Engineer: The target is thioredoxin from Roseateles: MSTAPLIVCLCAAWCRTCDGYRATFDAVAQQFPDWRFVWVDIEEQSALVDDYEVETFPCLLAGQGTALQFAGPVTPHAPTLTRLLASLGGNPSAAVKDAAAQQLWQRLRPASD

The starting minibinder is: DEKEMLEFVERIAKRLGLNEVSARNLAAYFKGFASKFQPPGESFEDFIRNVPDEDLEEYFSDEFIREYKKIIQ

The two are predicted to dock like this:
């Protein structure tokens, strides 16, 4: 069973702040090889997104196993992402309480979790 | 007023060929944009015609803006 931490980015093609963020997200992934990085376009993977409503993009969900530790929008800059990942790896915050975010997390988790 | 906004966004979503999930999220995203930039007392119709290009460009892709502008012509 894999317990590798996972971070997912939700983005939409019609949203300006998503422009170029894919490249930023992938570049940061090189600095955190223990993490799984997954990009979700809400149109292309709409079955995963289902009824989840994102107020703004990019929107990140991050956690390990069943524990969702972060869910929310971020500025589209590499330092924001690297600081978040370092924080979650060092002193994980309390689990996210939002039921819709938890349900989405269960759909996003790898099947082997 | 919310009805006008939702109908406007639905027209753009159809022109972009968006599925239901994407269109629903676009509507929520546009609602947030409108709540930030629409001055009190301005009608929705005037709002969408008076939004400066730089505000649209900060929030939306070029493809969205092209369809937006075709509708308000």
């Amino acid at each position: 069973m894999s317990t590798a931490p996972l971070i997912v980015c939700l983005c939409a093609a019609w949203c300006r702040t998503c422009d170029g963020y894919r490249a930023t997200f992938d570049a940061v992934a090189q600095q955190f090889p223990d993490w799984r990085f997954v990009w979700v376009d809400i149109e292309e993977q709409s079955a995963l997104v289902d009824d989840y409503e994102v107020e703004t993009f990019p929107c990140l969900l991050a956690g390990q196993g069943t524990a969702l530790q972060f869910a929310g929008p971020v500025t589209p800059h590499a330092p924001t992402l690297t600081r978040l990942l370092a924080s979650l790896g060092g002193n994980p915050s309390a689990a996210v309480k939002d039921a819709a975010a938890q349900q989405l997390w269960q759909r996003l988790r790898p099947a082997s979790d | 007023d919310e009805k006008e906004m939702l109908e406007f966004v639905e027209r753009i979503a159809k022109r972009l060929g968006l599925n239901e999930v994407s269109a629903r999220n676009l509507a929520a995203y546009f609602k947030g944009f409108a709540s930030k930039f629409q001055p009190p007392g301005e009608s929705f119709e005037d709002f969408i015609r008076n939004v400066p290009d730089e505000d649209l460009e900060e929030y939306f892709s070029d493809e969205f803006i092209r369809e937006y502008k075709k509708i308000i012509q």

Analyst: Every structure here, and every verdict that binding rises, falls or holds, is computed rather than measured.

Engineer: The first trial is D62→Q. The binder's D62, in helix 5, forms a salt bridge with the target's R16. What is the expected effect?

Analyst: It is expected to diminish binding, so the starting design remains the parent, the design that further edits build on. Q62 has no steady target contact, and the binder's F60 loses its backbone hydrogen bond to R16. The negative charge probably helps hold that arginine in place.

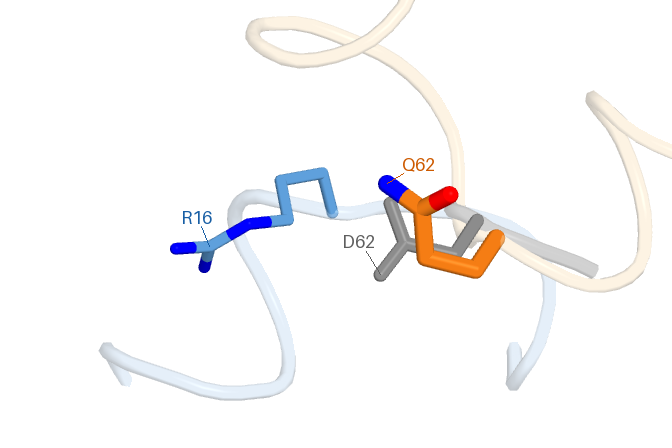
D62→Q beside target R16, with the old side chain gray, the new one orange and the target blue. These views use one predicted model apiece and draw its polar contacts as dashes; the text follows the consensus of the predictions, so the two can differ.

Engineer: Binder S22, in helix 2, hydrogen-bonds to target W14 and E43 and rests against E43. Does S22→T improve affinity?

Analyst: No, predicted affinity drops sharply. T22 still touches E43 but makes neither hydrogen bond, and binder N19 loses several contacts with E43. Threonine keeps a hydroxyl, but its extra methyl may prevent that group from lining up.

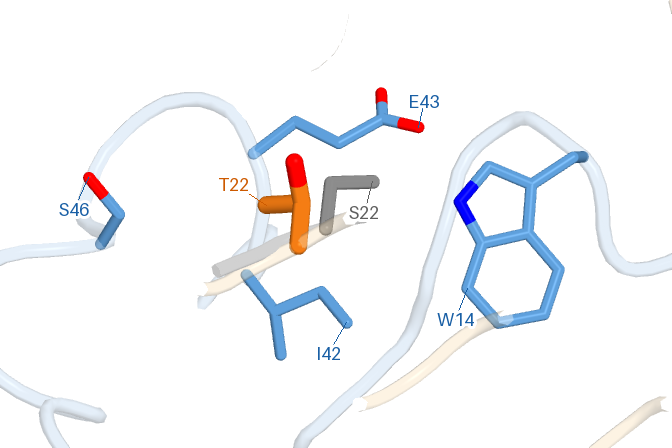
S22→T with target W14, I42, E43 and S46.

Engineer: Does S22→Y, replacing the same hydrogen-bonding serine, make it bind better?

Analyst: No, it is predicted to bind far worse. No reliable placement on the target emerges, so there are no contacts to interpret. The ring is plausibly too large for the space.

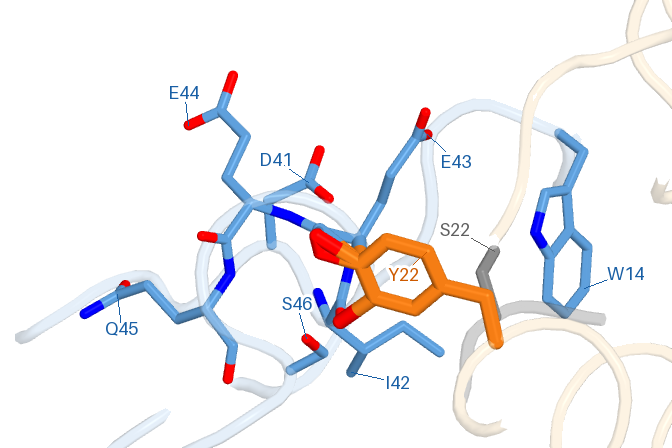
S22→Y with target W14 and the stretch from D41 to S46.

Engineer: Binder L26, also in helix 2, lies against target W14. What should L26→V do?

Analyst: It is expected to diminish binding greatly, and the bound arrangement becomes uncertain. Valine is shorter and less suited to a helix, so it may fail to reach the tryptophan or unsettle helix 2.

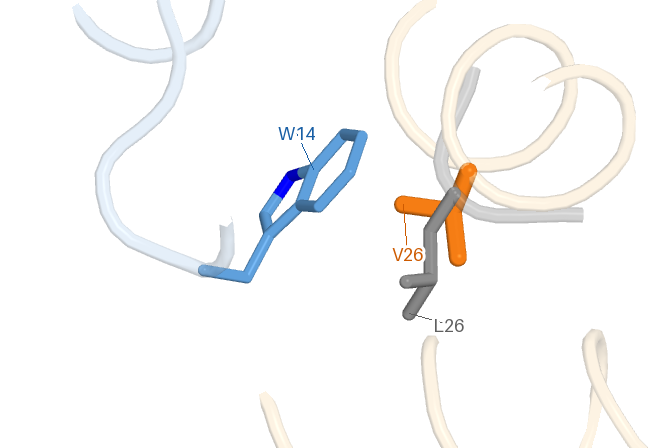
L26→V beside target W14.

Engineer: Back at binder S22, with its bonds to target W14 and E43, does S22→M improve affinity?

Analyst: No, modelled affinity falls steeply. M22 touches target I42 and E43 without either hydrogen bond, and binder N19 loses its hydrogen bonds to E43. All three replacements are bulkier than serine, which suggests that this site needs a small polar side chain.

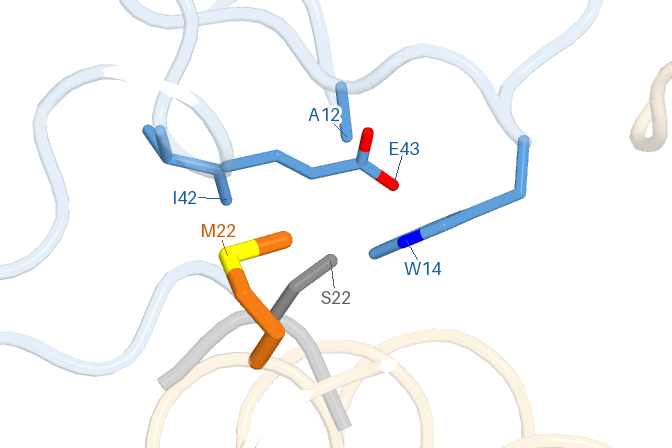
S22→M with target A12, W14, I42 and E43.

Engineer: The binder's loop residue S61 leans on target W14 and shares a backbone hydrogen bond with it, while D62 pairs with target R16. Does S61→D/D62→Q bind better?

Analyst: No, it is predicted to bind worse. D61 keeps both W14 contacts, but Q62 again lacks the salt bridge. Placing an acid one position earlier apparently does not replace it.

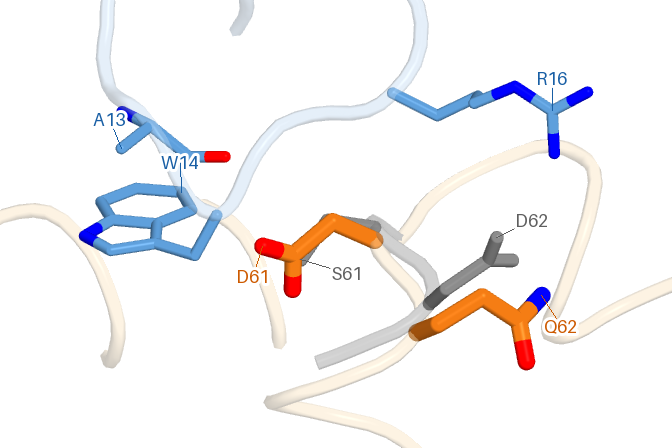
S61→D/D62→Q with target A13, W14 and R16.

Engineer: In that same loop, the backbone of F60 hydrogen-bonds to target R16. What is expected from F60→Q?

Analyst: A large loss of binding is expected, with no dependable model of the complex. Glutamine could make the same backbone bond, so that contact doesn't explain it. The phenyl ring may support the binder's own fold.

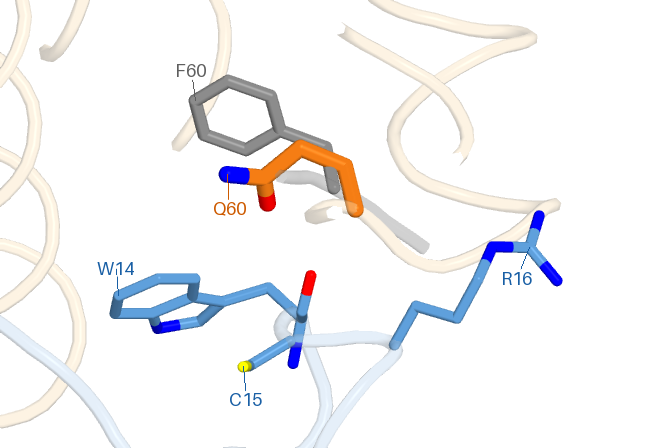
F60→Q with target W14, C15 and R16.

Engineer: Binder N19, in a loop, touches target E43 and hydrogen-bonds to E43 and S46, while binder S61 holds target W14. Does N19→S/S61→P improve affinity?

Analyst: No, computed affinity drops a long way, and the binder's position is unresolved. Serine may be too short for asparagine's bonds, and proline restricts the backbone and lacks an amide hydrogen. Either edit or both could be responsible.

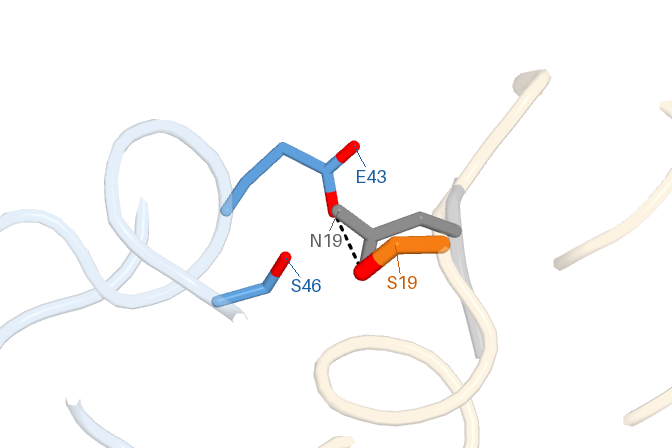
N19→S with target E43 and S46.

Engineer: Binder E57 and Y59, in helix 4, both hydrogen-bond to target R16 through their backbones. Does E57→L/Y59→V bind better?

Analyst: No, predicted binding stays about the same, and the parent is unchanged. L57 and V59 keep those bonds, probably because main-chain atoms do the work at these positions.

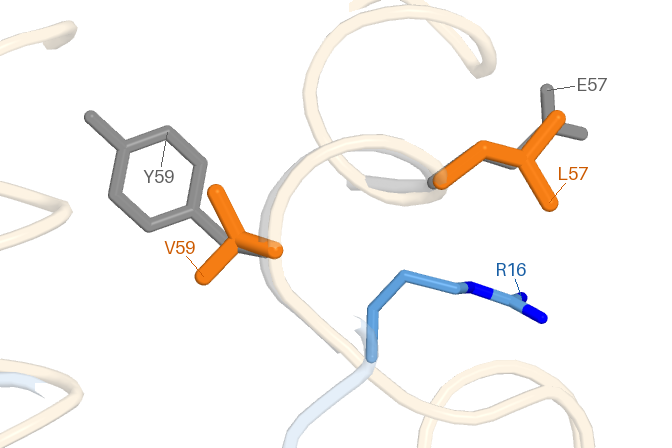
E57→L/Y59→V beside target R16.

Engineer: Binder E10 in helix 1 and E54 in helix 4 have no steady target contact. What is the expected effect of E10→S/E54→S?

Analyst: It is expected to enhance binding, and this design becomes the parent. Neither serine engages the target, so contacts don't explain the gain. Removing negative charge might ease repulsion from the acidic target site, but neither edit can be credited alone.

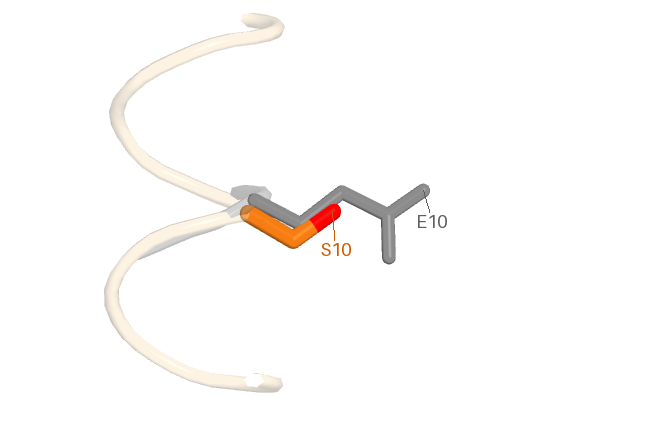
E10→S, with no target residue near enough to draw.

Engineer: Binder A28, in helix 2, touches target E53. Does A28→L improve affinity?

Analyst: Yes, predicted affinity improves, and L28 joins the parent. It still lies against E53, and binder R24 now touches target D51. The longer side chain probably covers more of the glutamate's hydrocarbon stem.

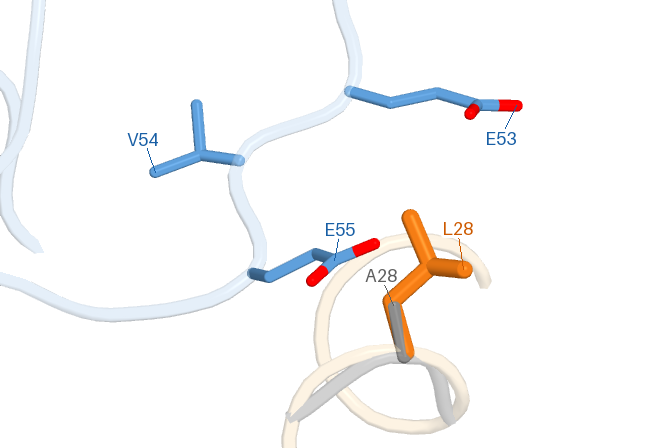
A28→L with target E53, V54 and E55.

Engineer: Binder K3, in helix 1, makes no lasting contact with the target. Does K3→R bind better?

Analyst: No, modelled binding is about the same, so the parent keeps K3. Arginine finds no partner on the target either, and preserving the charge likely leaves little to change.

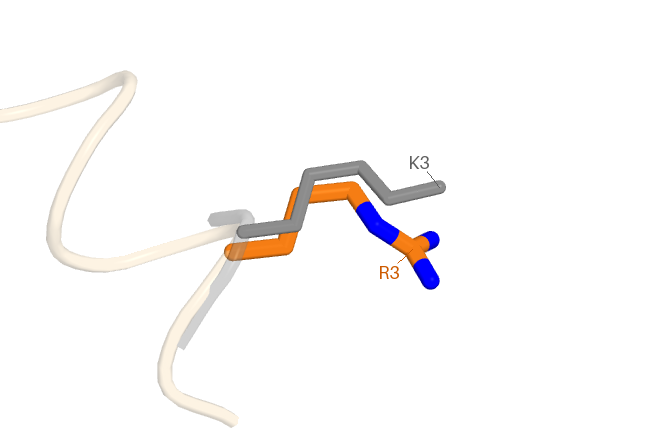
K3→R, with no target residue near enough to draw.

Engineer: Binder Y29, in helix 2, sits against target W14, C15 and T56. What should Y29→F do?

Analyst: It is expected to have essentially no effect, and Y29 stays. F29 keeps W14 and C15 but loses T56, while binder N25 loses contact with W14. The ring seems to matter more than its hydroxyl.

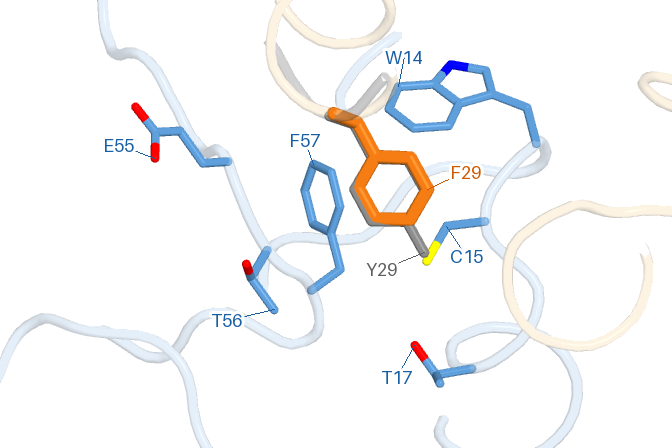
Y29→F with target W14, C15, T56 and their neighbours.

Engineer: Binder L18, in a loop, and L26 both press on target W14. Does L18→P/L26→W improve affinity?

Analyst: No, predicted affinity drops severely, leaving no trustworthy bound structure. Proline could distort the loop and tryptophan could crowd W14. Alongside L26→V, this hints at a close fit around W14, though the two edits here can't be separated.

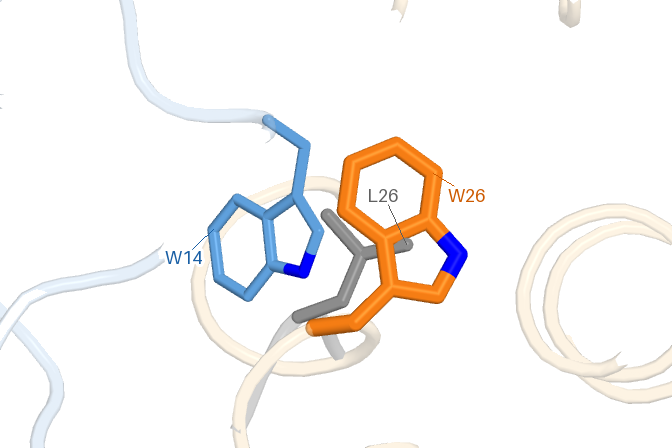
L26→W beside target W14.

Engineer: Binder R24, in helix 2, hydrogen-bonds to the backbone of target D50 and touches D51. Does R24→K bind better?

Analyst: No, it is predicted to bind worse. K24 turns to target E53 instead, lying against it and forming a salt bridge. Positive charge alone seems insufficient, and arginine's longer reach may be what secures the backbone bond.

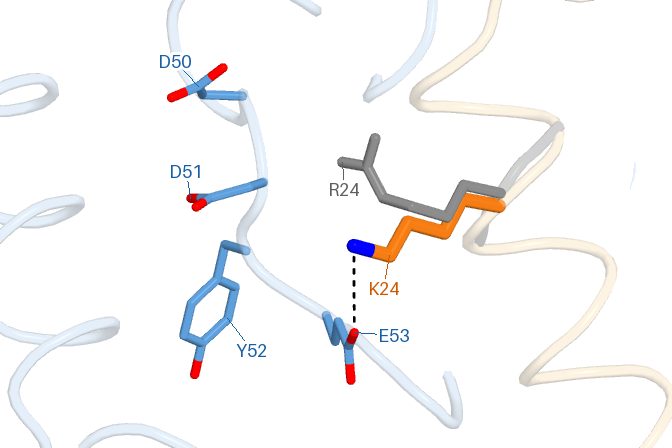
R24→K with target D50, D51, Y52 and E53.

Engineer: Binder F37, in helix 2, has no steady partner on the target. What is the expected effect of F37→H?

Analyst: It is expected to enhance binding, and H37 is carried into the parent. It has no steady target contact either, but binder F64 now meets target W14. The benefit may be indirect, through a shift in how the binder's helices settle together.

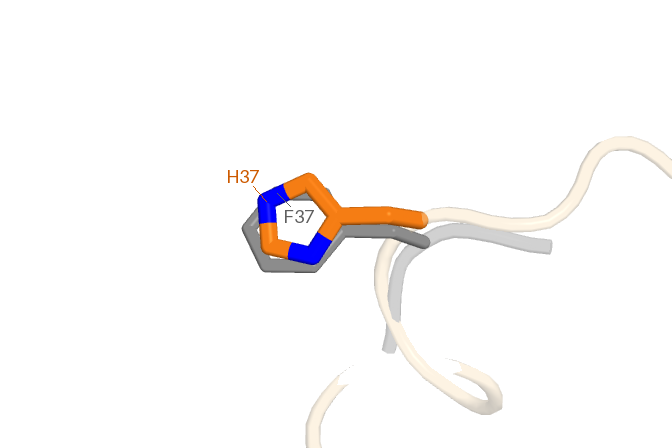
F37→H, with no target residue near enough to draw.

Engineer: Binder N25, in helix 2, touches target W14 and I42 and hydrogen-bonds to the backbone of V54. Does N25→M improve affinity?

Analyst: No, computed affinity drops, so N25 stays. M25 contacts target W14, I42, V54 and F57, and binder L18, N19 and S22 gain contacts with I42 or E43. However, the V54 hydrogen bond disappears, as do bonds from binder N19 to target E43 and S46 and from binder R24 to target D50. The added contacts apparently cannot repay those losses.

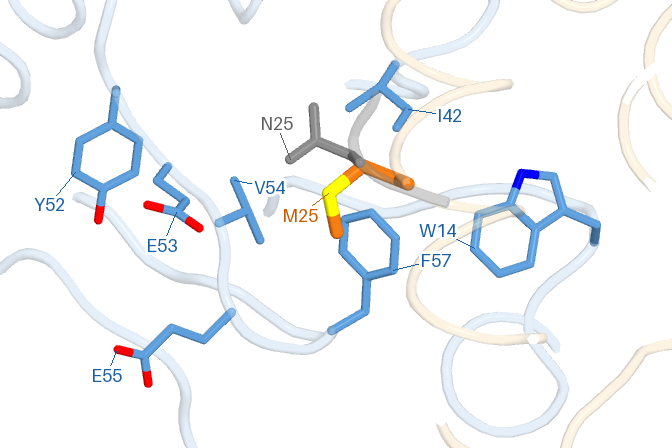
N25→M with target W14, I42, V54, F57 and their neighbours.

Engineer: Which design is best overall?

Analyst: The one carrying E10→S/A28→L/F37→H/E54→S. It is predicted to bind far better than the start, and its interface is modelled with confidence. Its sequence is: DEKEMLEFVSRIAKRLGLNEVSARNLALYFKGFASKHQPPGESFEDFIRNVPDSDLEEYFSDEFIREYKKIIQ

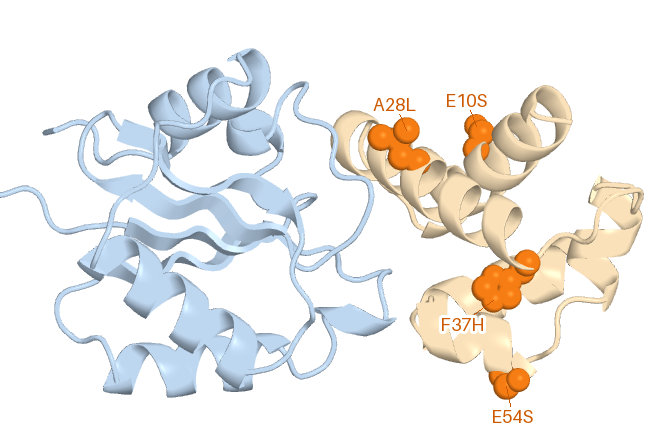
The final complex, with the target pale blue, the binder pale orange and the side chains changed from the start as orange spheres.

Engineer: What does this target want from a binder?

Analyst: The predictions favor surrounding target W14 with nonpolar side chains: binder L18, L26, F64 and an aromatic ring at 29. Beside these, they favor precise polar contacts: N19 and a small S22 for target E43, N25 for the target's V54 backbone, and R24 for its D50 backbone. Target R16 is best served by an acid at binder position 62 and backbone bonds from 57, 59 and 60. The side chains at 57 and 59 tolerate change, while F60 is worth keeping.

They also favor leucine at binder position 28 against target E53 and, away from the interface, histidine at 37 and the pair of serines at 10 and 54. They argue against enlarging S22, shortening L26, neutralizing D62, or trading hydrogen bonds to the target's backbone for extra packing or a salt bridge. Prolines in the binder's contact loops look risky too, though they appear only alongside other edits.